# A strand-and-helix minibinder for a PucR family ligand-binding domain

The starting design is an 81-residue minibinder that lays its third strand along a strand of the target and rests its first helix alongside. The target is a PucR family transcriptional regulator ligand-binding domain-containing protein from Kineococcus.

Target sequence: MVTVADLLAVDGLALRALGGPTGTALRWVATSELDDPTPFLEGGELLLTTGLRVAGATAPGGGDWPGWVAGLARAGVAAVGFGVGLGHREVPAGLVAAGHELGVGVLEVPPPTPFIAISRAVADLLQRGEQAADTAALQTVRELTREAGGAAAAPRVLRRLAAAVGGVAWLL

Starting design: RRRRRRRLRLPRDELPPEDFTVRFDEDGNLIFTLANDGRPEVHFDFDEDDEDLAEAWLNRFFGDPEIVEEKLEFIREFLES

Predicted structure:
Amino acid sequence: MVTVADLLAVDGLALRALGGPTGTALRWVATSELDDPTPFLEGGELLLTTGLRVAGATAPGGGDWPGWVAGLARAGVAAVGFGVGLGHREVPAGLVAAGHELGVGVLEVPPPTPFIAISRAVADLLQRGEQAADTAALQTVRELTREAGGAAAAPRVLRRLAAAVGGVAWLL
Amino acid sequence: RRRRRRRLRLPRDELPPEDFTVRFDEDGNLIFTLANDGRPEVHFDFDEDDEDLAEAWLNRFFGDPEIVEEKLEFIREFLES
Repeated sequence: MVTVADLLAVDGLALRALGGPTGTALRWVATSELDDPTPFLEGGELLLTTGLRVAGATAPGGGDWPGWVAGLARAGVAAVGFGVGLGHREVPAGLVAAGHELGVGVLEVPPPTPFIAISRAVADLLQRGEQAADTAALQTVRELTREAGGAAAAPRVLRRLAAAVGGVAWLL
Repeated sequence: RRRRRRRLRLPRDELPPEDFTVRFDEDGNLIFTLANDGRPEVHFDFDEDDEDLAEAWLNRFFGDPEIVEEKLEFIREFLES
């Protein structure tokens, strides 16, 4: 399981956790500048945004960050990665407060860190987790084959194990 | 005045050397995906008349001026066709 905390630990991204939980699982990354990205969200996202088109975000008094974050929370978003340096010099305090209140992580993405580096880091973390799980399953099959395969391996045992882990996908 | 959206049919599976794809969807949104997982991960509704904003955003996303210029050139050519 890959979490927001695992991403924060990646060297060279310079991400800062400003609010909300960091133990939440990440399933994928979405990058969106839409004022309402929720039709494209499936849950478990790190949502990367610069906040450029959130209505009223740059106006005096700030934007409706509680309403915006509430929508993300309902969509099951794990965290927002907010890129500063385009439209916003700082992560809006209202966004940080709403993330705390509604249980959505809020991360600052500093200007030297391009969004694609974060997307690649998450993809790499997810890939490593999948490979480790599939390697462990394959090692279990090899151990059972070795234990059973003195003179007469039990092909039905292997077929049953392969079927049981068949949803893990082929790894090479 | 409504923002113009175009229906765009580009090969989804053409991959740039940097492990991502760029395409437009049926509503004209610019879609970037990481080549490794193939999921469309970027949704940005470019205003055809706001190239400076598009360039600034692409720089924020890619962080590499040569890649940004390559992507801007692709977008310009597509929109002019």

All structures and binding changes here come from computation, with nothing measured in the lab. Each variant is built on and compared with the template, the best design so far.

Binder Glu41 and His43 pair backbone to backbone with target Thr31, and His43 also with target Glu33. On the binder's helix, Arg60 and Phe61 hydrogen-bond to the target backbone around Phe115. Below, residues belong to the binder unless marked as the target's.

## The pairing strand and adjoining helix

R39Q/E41L/F61V/F62P changes Arg39, salt-bridged to target Glu42, the strand-pairing Glu41, and Phe61 and Phe62, both against target Ile116. According to the prediction, this variant binds far worse than the template. It has no reliable placement. Proline may distort the helix, but no swap can be singled out.

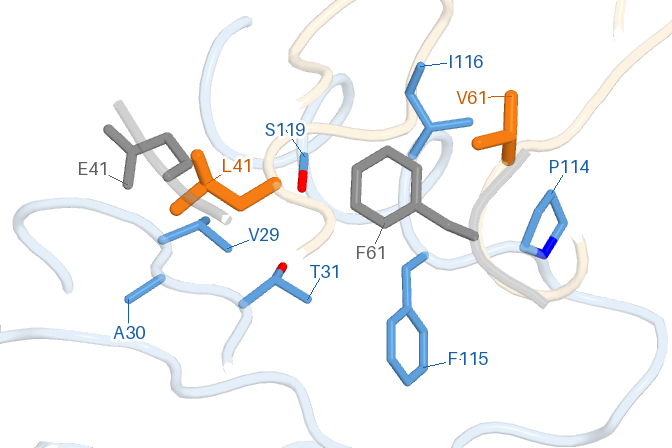
F61V and E41L laid onto the earlier pose near target Thr31, Phe115 and Ile116, with old side chains gray, new ones orange and target residues blue. In every panel, a dashed line is a polar contact in that particular model; the text follows the consensus of the predictions, so the two can differ.

H43F replaces a histidine lying against target Ser32, Leu34 and Phe40. The predicted affinity holds about steady. In a shifted pose, phenylalanine keeps the strand pairing and the contact with target Phe40, suggesting that either ring suits this spot.

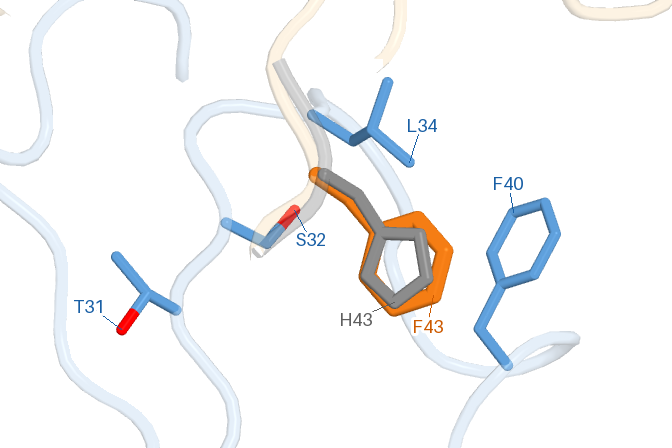
H43F beside target Thr31, Ser32, Leu34 and Phe40.

E41K reverses the charge of a residue whose backbone bonds to target Thr31. For modelled binding, the swap is essentially inconsequential. The pose shifts and lysine meets target Ala30. The backbone bond survives, and the glutamate probably had no side-chain partner to lose.

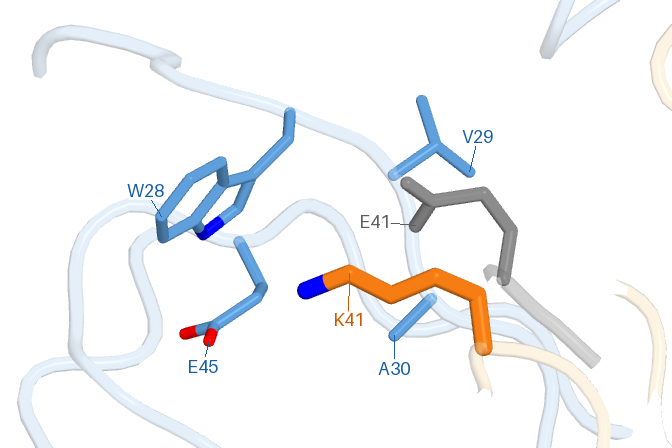
E41K beside target Trp28, Val29, Ala30 and Glu45.

R39M/F62I alters the salt bridge to target Glu42 and the ring against target Ile116. Relative to the template, it makes the predicted interaction weaker. Met39 meets target Ala30, while Ile62 only grazes target Pro114 and Ile116. The binder shifts and His43 loses its strand pairing, a plausible source of the cost.

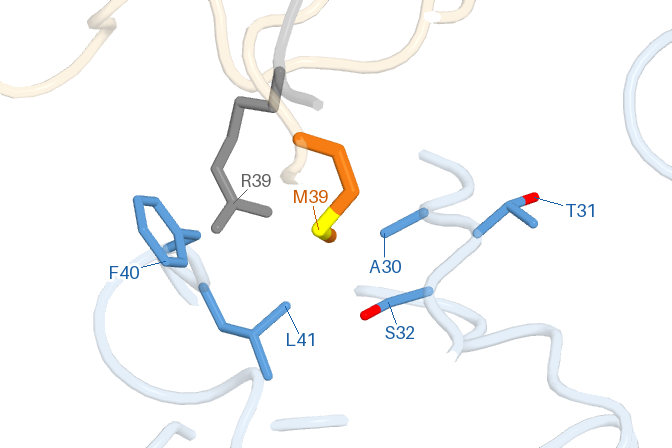
R39M near target Ala30, Thr31 and Phe40, with the old binder laid onto the new pose.

V42I/F44L/R60A/F62Q changes residues touching target Thr31, Glu33 and Ile116, along with Arg60, which bonds to the backbone of target Val84, Val109, Pro110 and Thr113. The computed verdict is sharply affinity-reducing. No dependable pose emerges. Alanine cannot replace arginine's side-chain hydrogen bonds, though the other swaps may contribute.

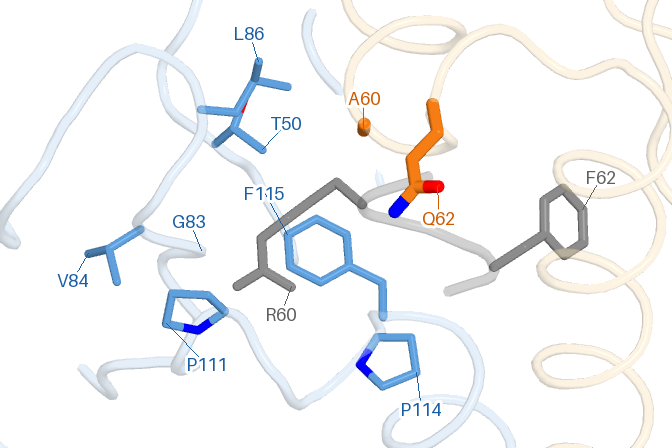
R60A and F62Q laid onto the earlier pose near target Val84, Pro111 and Phe115.

P11L/L53I changes a loop proline with no steady target contact and a helix leucine against target Leu52. All told, the variant is predicted to bind about as well as the template. The pose shifts, Leu11 finds no lasting partner, and Ile53 just brushes target Leu52.

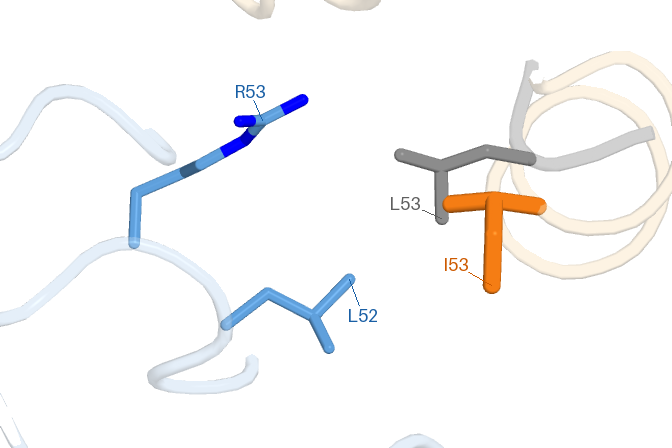
L53I beside target Leu52 and Arg53.

## The surface around target Leu34 and Phe40

H43R/R60Y replaces the strand-pairing histidine and the arginine that bonds to the target's loop backbones. The prediction has this variant binding worse. In a different pose, Tyr60 lies against target Thr50, Leu86 and Phe115, among others, but Arg43 retains only target Leu34. The lost strand pairing may outweigh the tyrosine's packing.

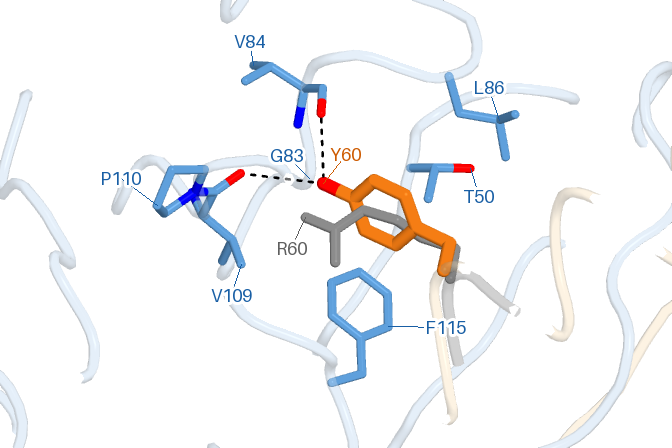
R60Y among target Thr50, Val84, Leu86 and Phe115, with the old binder laid onto the new pose.

P16F/N36R/H43F/W57T changes Pro16 and Asn36, neither in steady contact, the pairing His43, and Trp57, which touches target Thr31, Glu33 and Leu86. The predicted affinity improves, and this variant becomes the template.

The binder shifts, seating Phe43 among target Ala30, Ser32, Leu34, Pro37, Phe40 and Leu41. Arg23 and Ile31 reach target Phe40, and Glu41 bonds to target Ser119. Thr57 keeps only target Glu33, Arg36 skims target Trp28, and Phe16 has no steady partner. H43F alone was neutral, so the gain seems to need at least one other swap, perhaps the smaller residue at 57 letting the strand settle.

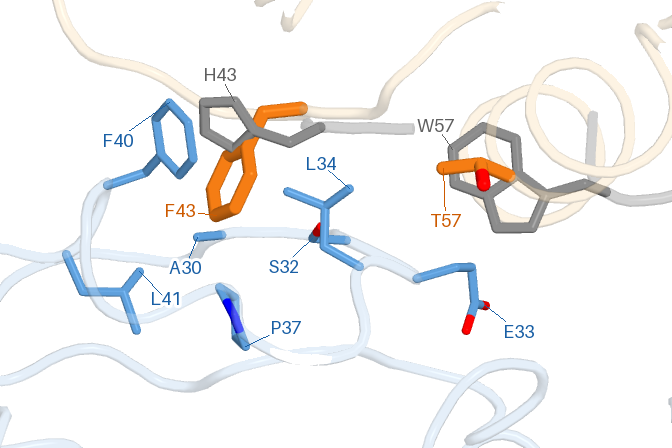
H43F and W57T beside target Glu33, Leu34, Pro37 and Phe40.

R2L/P40L/F44Y/D45N changes the noncontacting Arg2, Pro40 with its backbone bond to target Trp28, Phe44 near target Leu34, and Asp45, salt-bridged to target Arg53. For predicted binding, the set is very harmful. As the pose shifts, Leu40 meets target Val29, Ala30 and Ser119, and Tyr44 meets target Glu33. Asn45 keeps only a backbone bond to target Arg53. Losing the salt bridge and the bonds to target Trp28 and Ser119 probably outweighs the new packing.

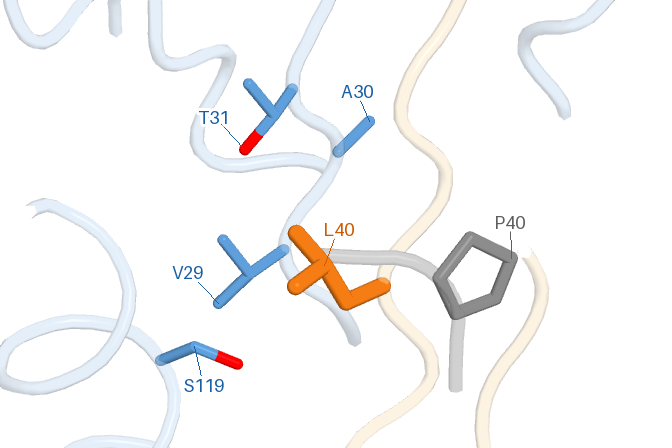
P40L near target Val29, Ala30 and Ser119, with the old binder laid onto the new pose.

## Helix contacts and charged partners

F61M replaces the ring against target Thr31, Phe115 and Ile116. It makes the modelled interaction far weaker. Methionine keeps the same partners, though the pose shifts and Glu41 loses target Ser119. The contacts explain little, but a rigid ring may fill this site better than a flexible chain.

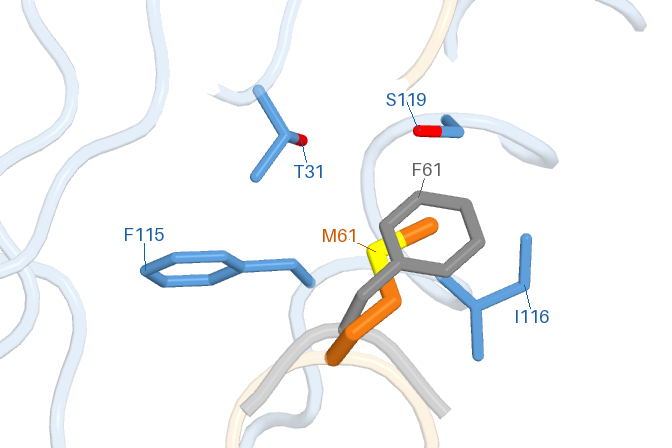
F61M beside target Thr31, Phe115, Ile116 and Ser119.

L53I, now alone, changes a leucine touching target Glu33, Leu52 and Arg53. The swap is predicted to enhance affinity and joins the template. Isoleucine keeps target Leu52 and Arg53 but leaves Glu33. The contacts do not explain the gain, and its earlier neutral result alongside P11L suggests a dependence on context.

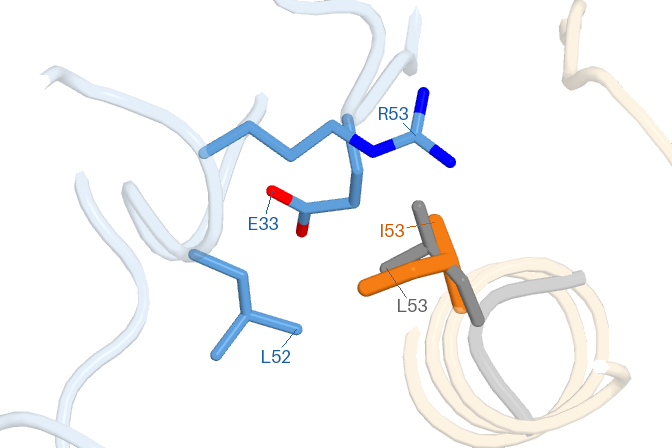
L53I beside target Glu33, Leu52 and Arg53.

E41K also returns, replacing a glutamate that now bonds to target Ser119 and forms a salt bridge with target Arg120. Overall, the variant is expected to bind far more weakly. Lysine keeps only the backbone bond to target Thr31, and Arg36 and Pro40 lose target Trp28. The once-tolerated reversal is probably costly because the acid has since acquired partners.

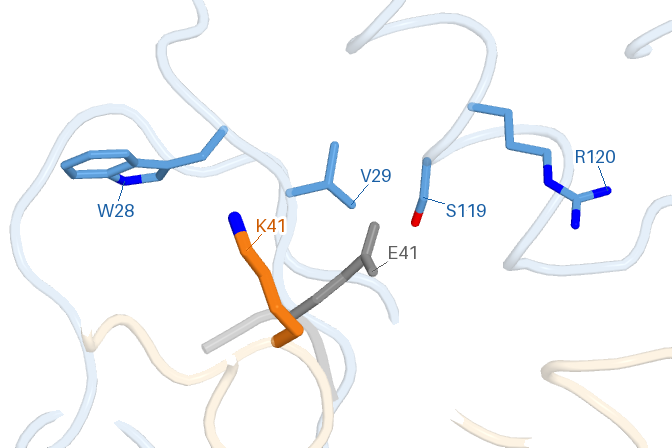
E41K beside target Trp28, Val29, Ser119 and Arg120.

I31E/R36Y/D45Q/I53R changes residues touching, respectively, target Phe40, Trp28, Leu34 and Leu52, with Asp45 also salt-bridged to target Arg53. According to the prediction, it binds far worse. Glu31 hardly reaches target Phe40, Tyr36 has no steady partner, and Gln45 loses the salt bridge. The new Arg53 sits near the target's own Arg53, so repulsion may compound these losses.

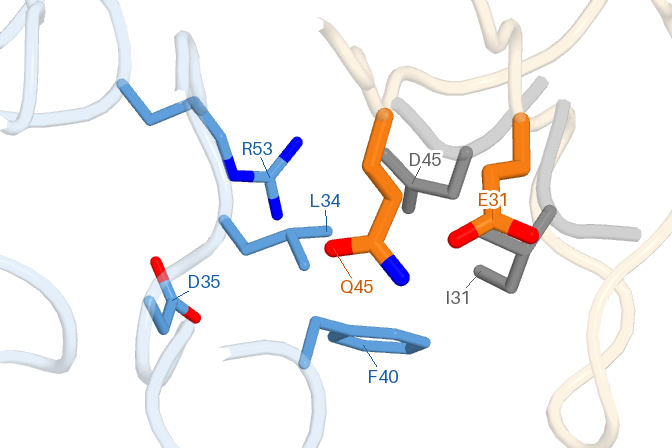
D45Q and I31E near target Leu34, Phe40 and Arg53.

## The supporting strands and central contacts

T33I/F62Y changes a threonine grazing target Phe40 and the ring against target Ile116. The computed affinity improves, and both swaps enter the template. Ile33 now rests firmly on target Phe40, while Tyr62 keeps target Ile116. The added nonpolar contact is a plausible cause, although neither swap is tested alone.

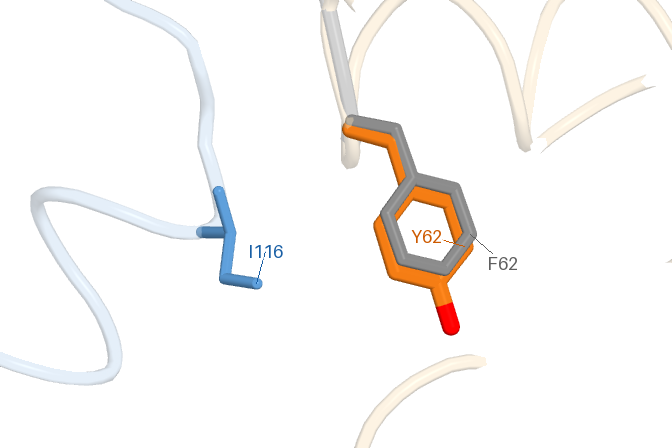
F62Y beside target Ile116.

I31Y/E41D/T57V/F61M changes Ile31 on target Leu34 and Phe40, Glu41 with its links to target Ser119 and Arg120, Thr57 near target Thr31 and Glu33, and Phe61 against target Phe115. For predicted binding, the combination is very harmful. Tyr31 keeps its partners and Val57 meets target Glu33, but Asp41 loses both side-chain links, probably because it is too short. Met61, already costly alone, loses its backbone bond to target Phe115.

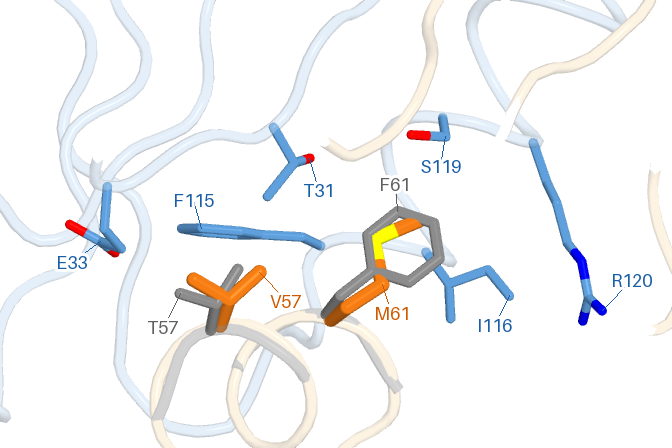
F61M and T57V near target Thr31, Glu33, Phe115 and Ile116.

T21V changes a first-strand residue with no steady target contact. The modelled interaction is neither clearly stronger nor weaker. Valine also stays clear of the target. Glu41 loses its salt bridge as Asp13 and Phe16 meet target Arg120, so other contacts may compensate for that bridge.

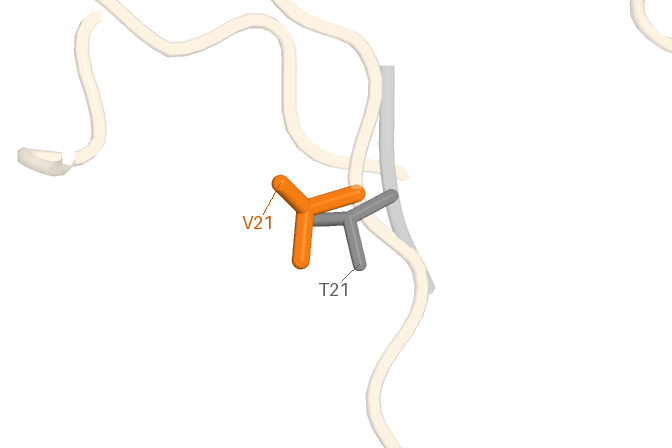
T21V, with no target residue close enough to be drawn.

I31G/R39Y/F43W/D45N changes Ile31 and Phe43, both on target Leu34 and Phe40, and the salt bridges from Arg39 to target Glu42 and Glu45 and from Asp45 to target Arg53. The computed verdict is strongly affinity-reducing, with no trustworthy pose. Glycine removes packing, tryptophan may crowd the site and both charges disappear, but their effects cannot be separated.

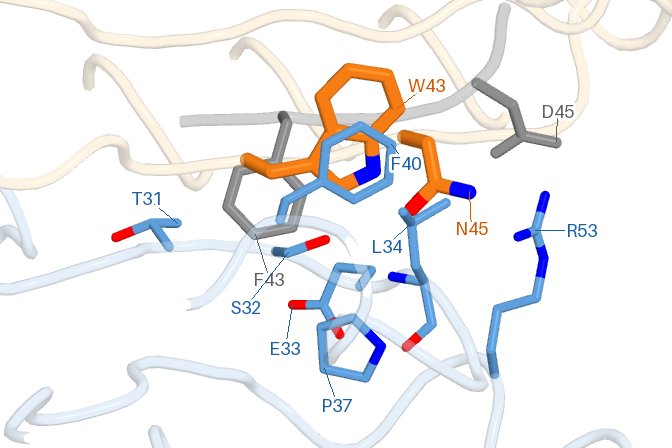
F43W and D45N laid onto the earlier pose near target Leu34, Pro37, Phe40 and Arg53.

## The whole interface

The best design carries P16F/T33I/N36R/H43F/L53I/W57T/F62Y. It is predicted to bind far better than the start, with a confidently modelled interface.

Final design: RRRRRRRLRLPRDELFPEDFTVRFDEDGNLIFILARDGRPEVFFDFDEDDEDIAEATLNRFYGDPEIVEEKLEFIREFLES

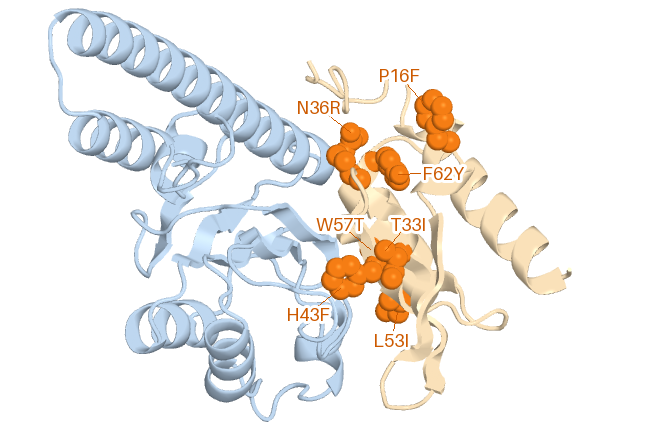
The final complex, with the target pale blue, the binder pale orange and side chains that differ from the start as orange spheres.

The predictions favor a strand paired with target Thr31 through positions 41 and 43, with Phe43, Ile31 and Ile33 covering the nonpolar patch around target Phe40. On the helix, they favor Phe61 against target Phe115 and Ile116, an aromatic ring at 62, and isoleucine at 53 beside target Leu52.

Around this core, they favor Glu41 reaching target Ser119 and Arg120, Asp45 facing target Arg53, Arg39 facing target Glu42 and Glu45, and Arg60 bonding to the target's loop backbone. Support for the last three comes only from combined swaps. The predictions argue against methionine at 61, lysine at 41 once the glutamate has partners, and changes that loosen the strand pairing. A swap that is neutral in one pose deserves another look after the pose moves.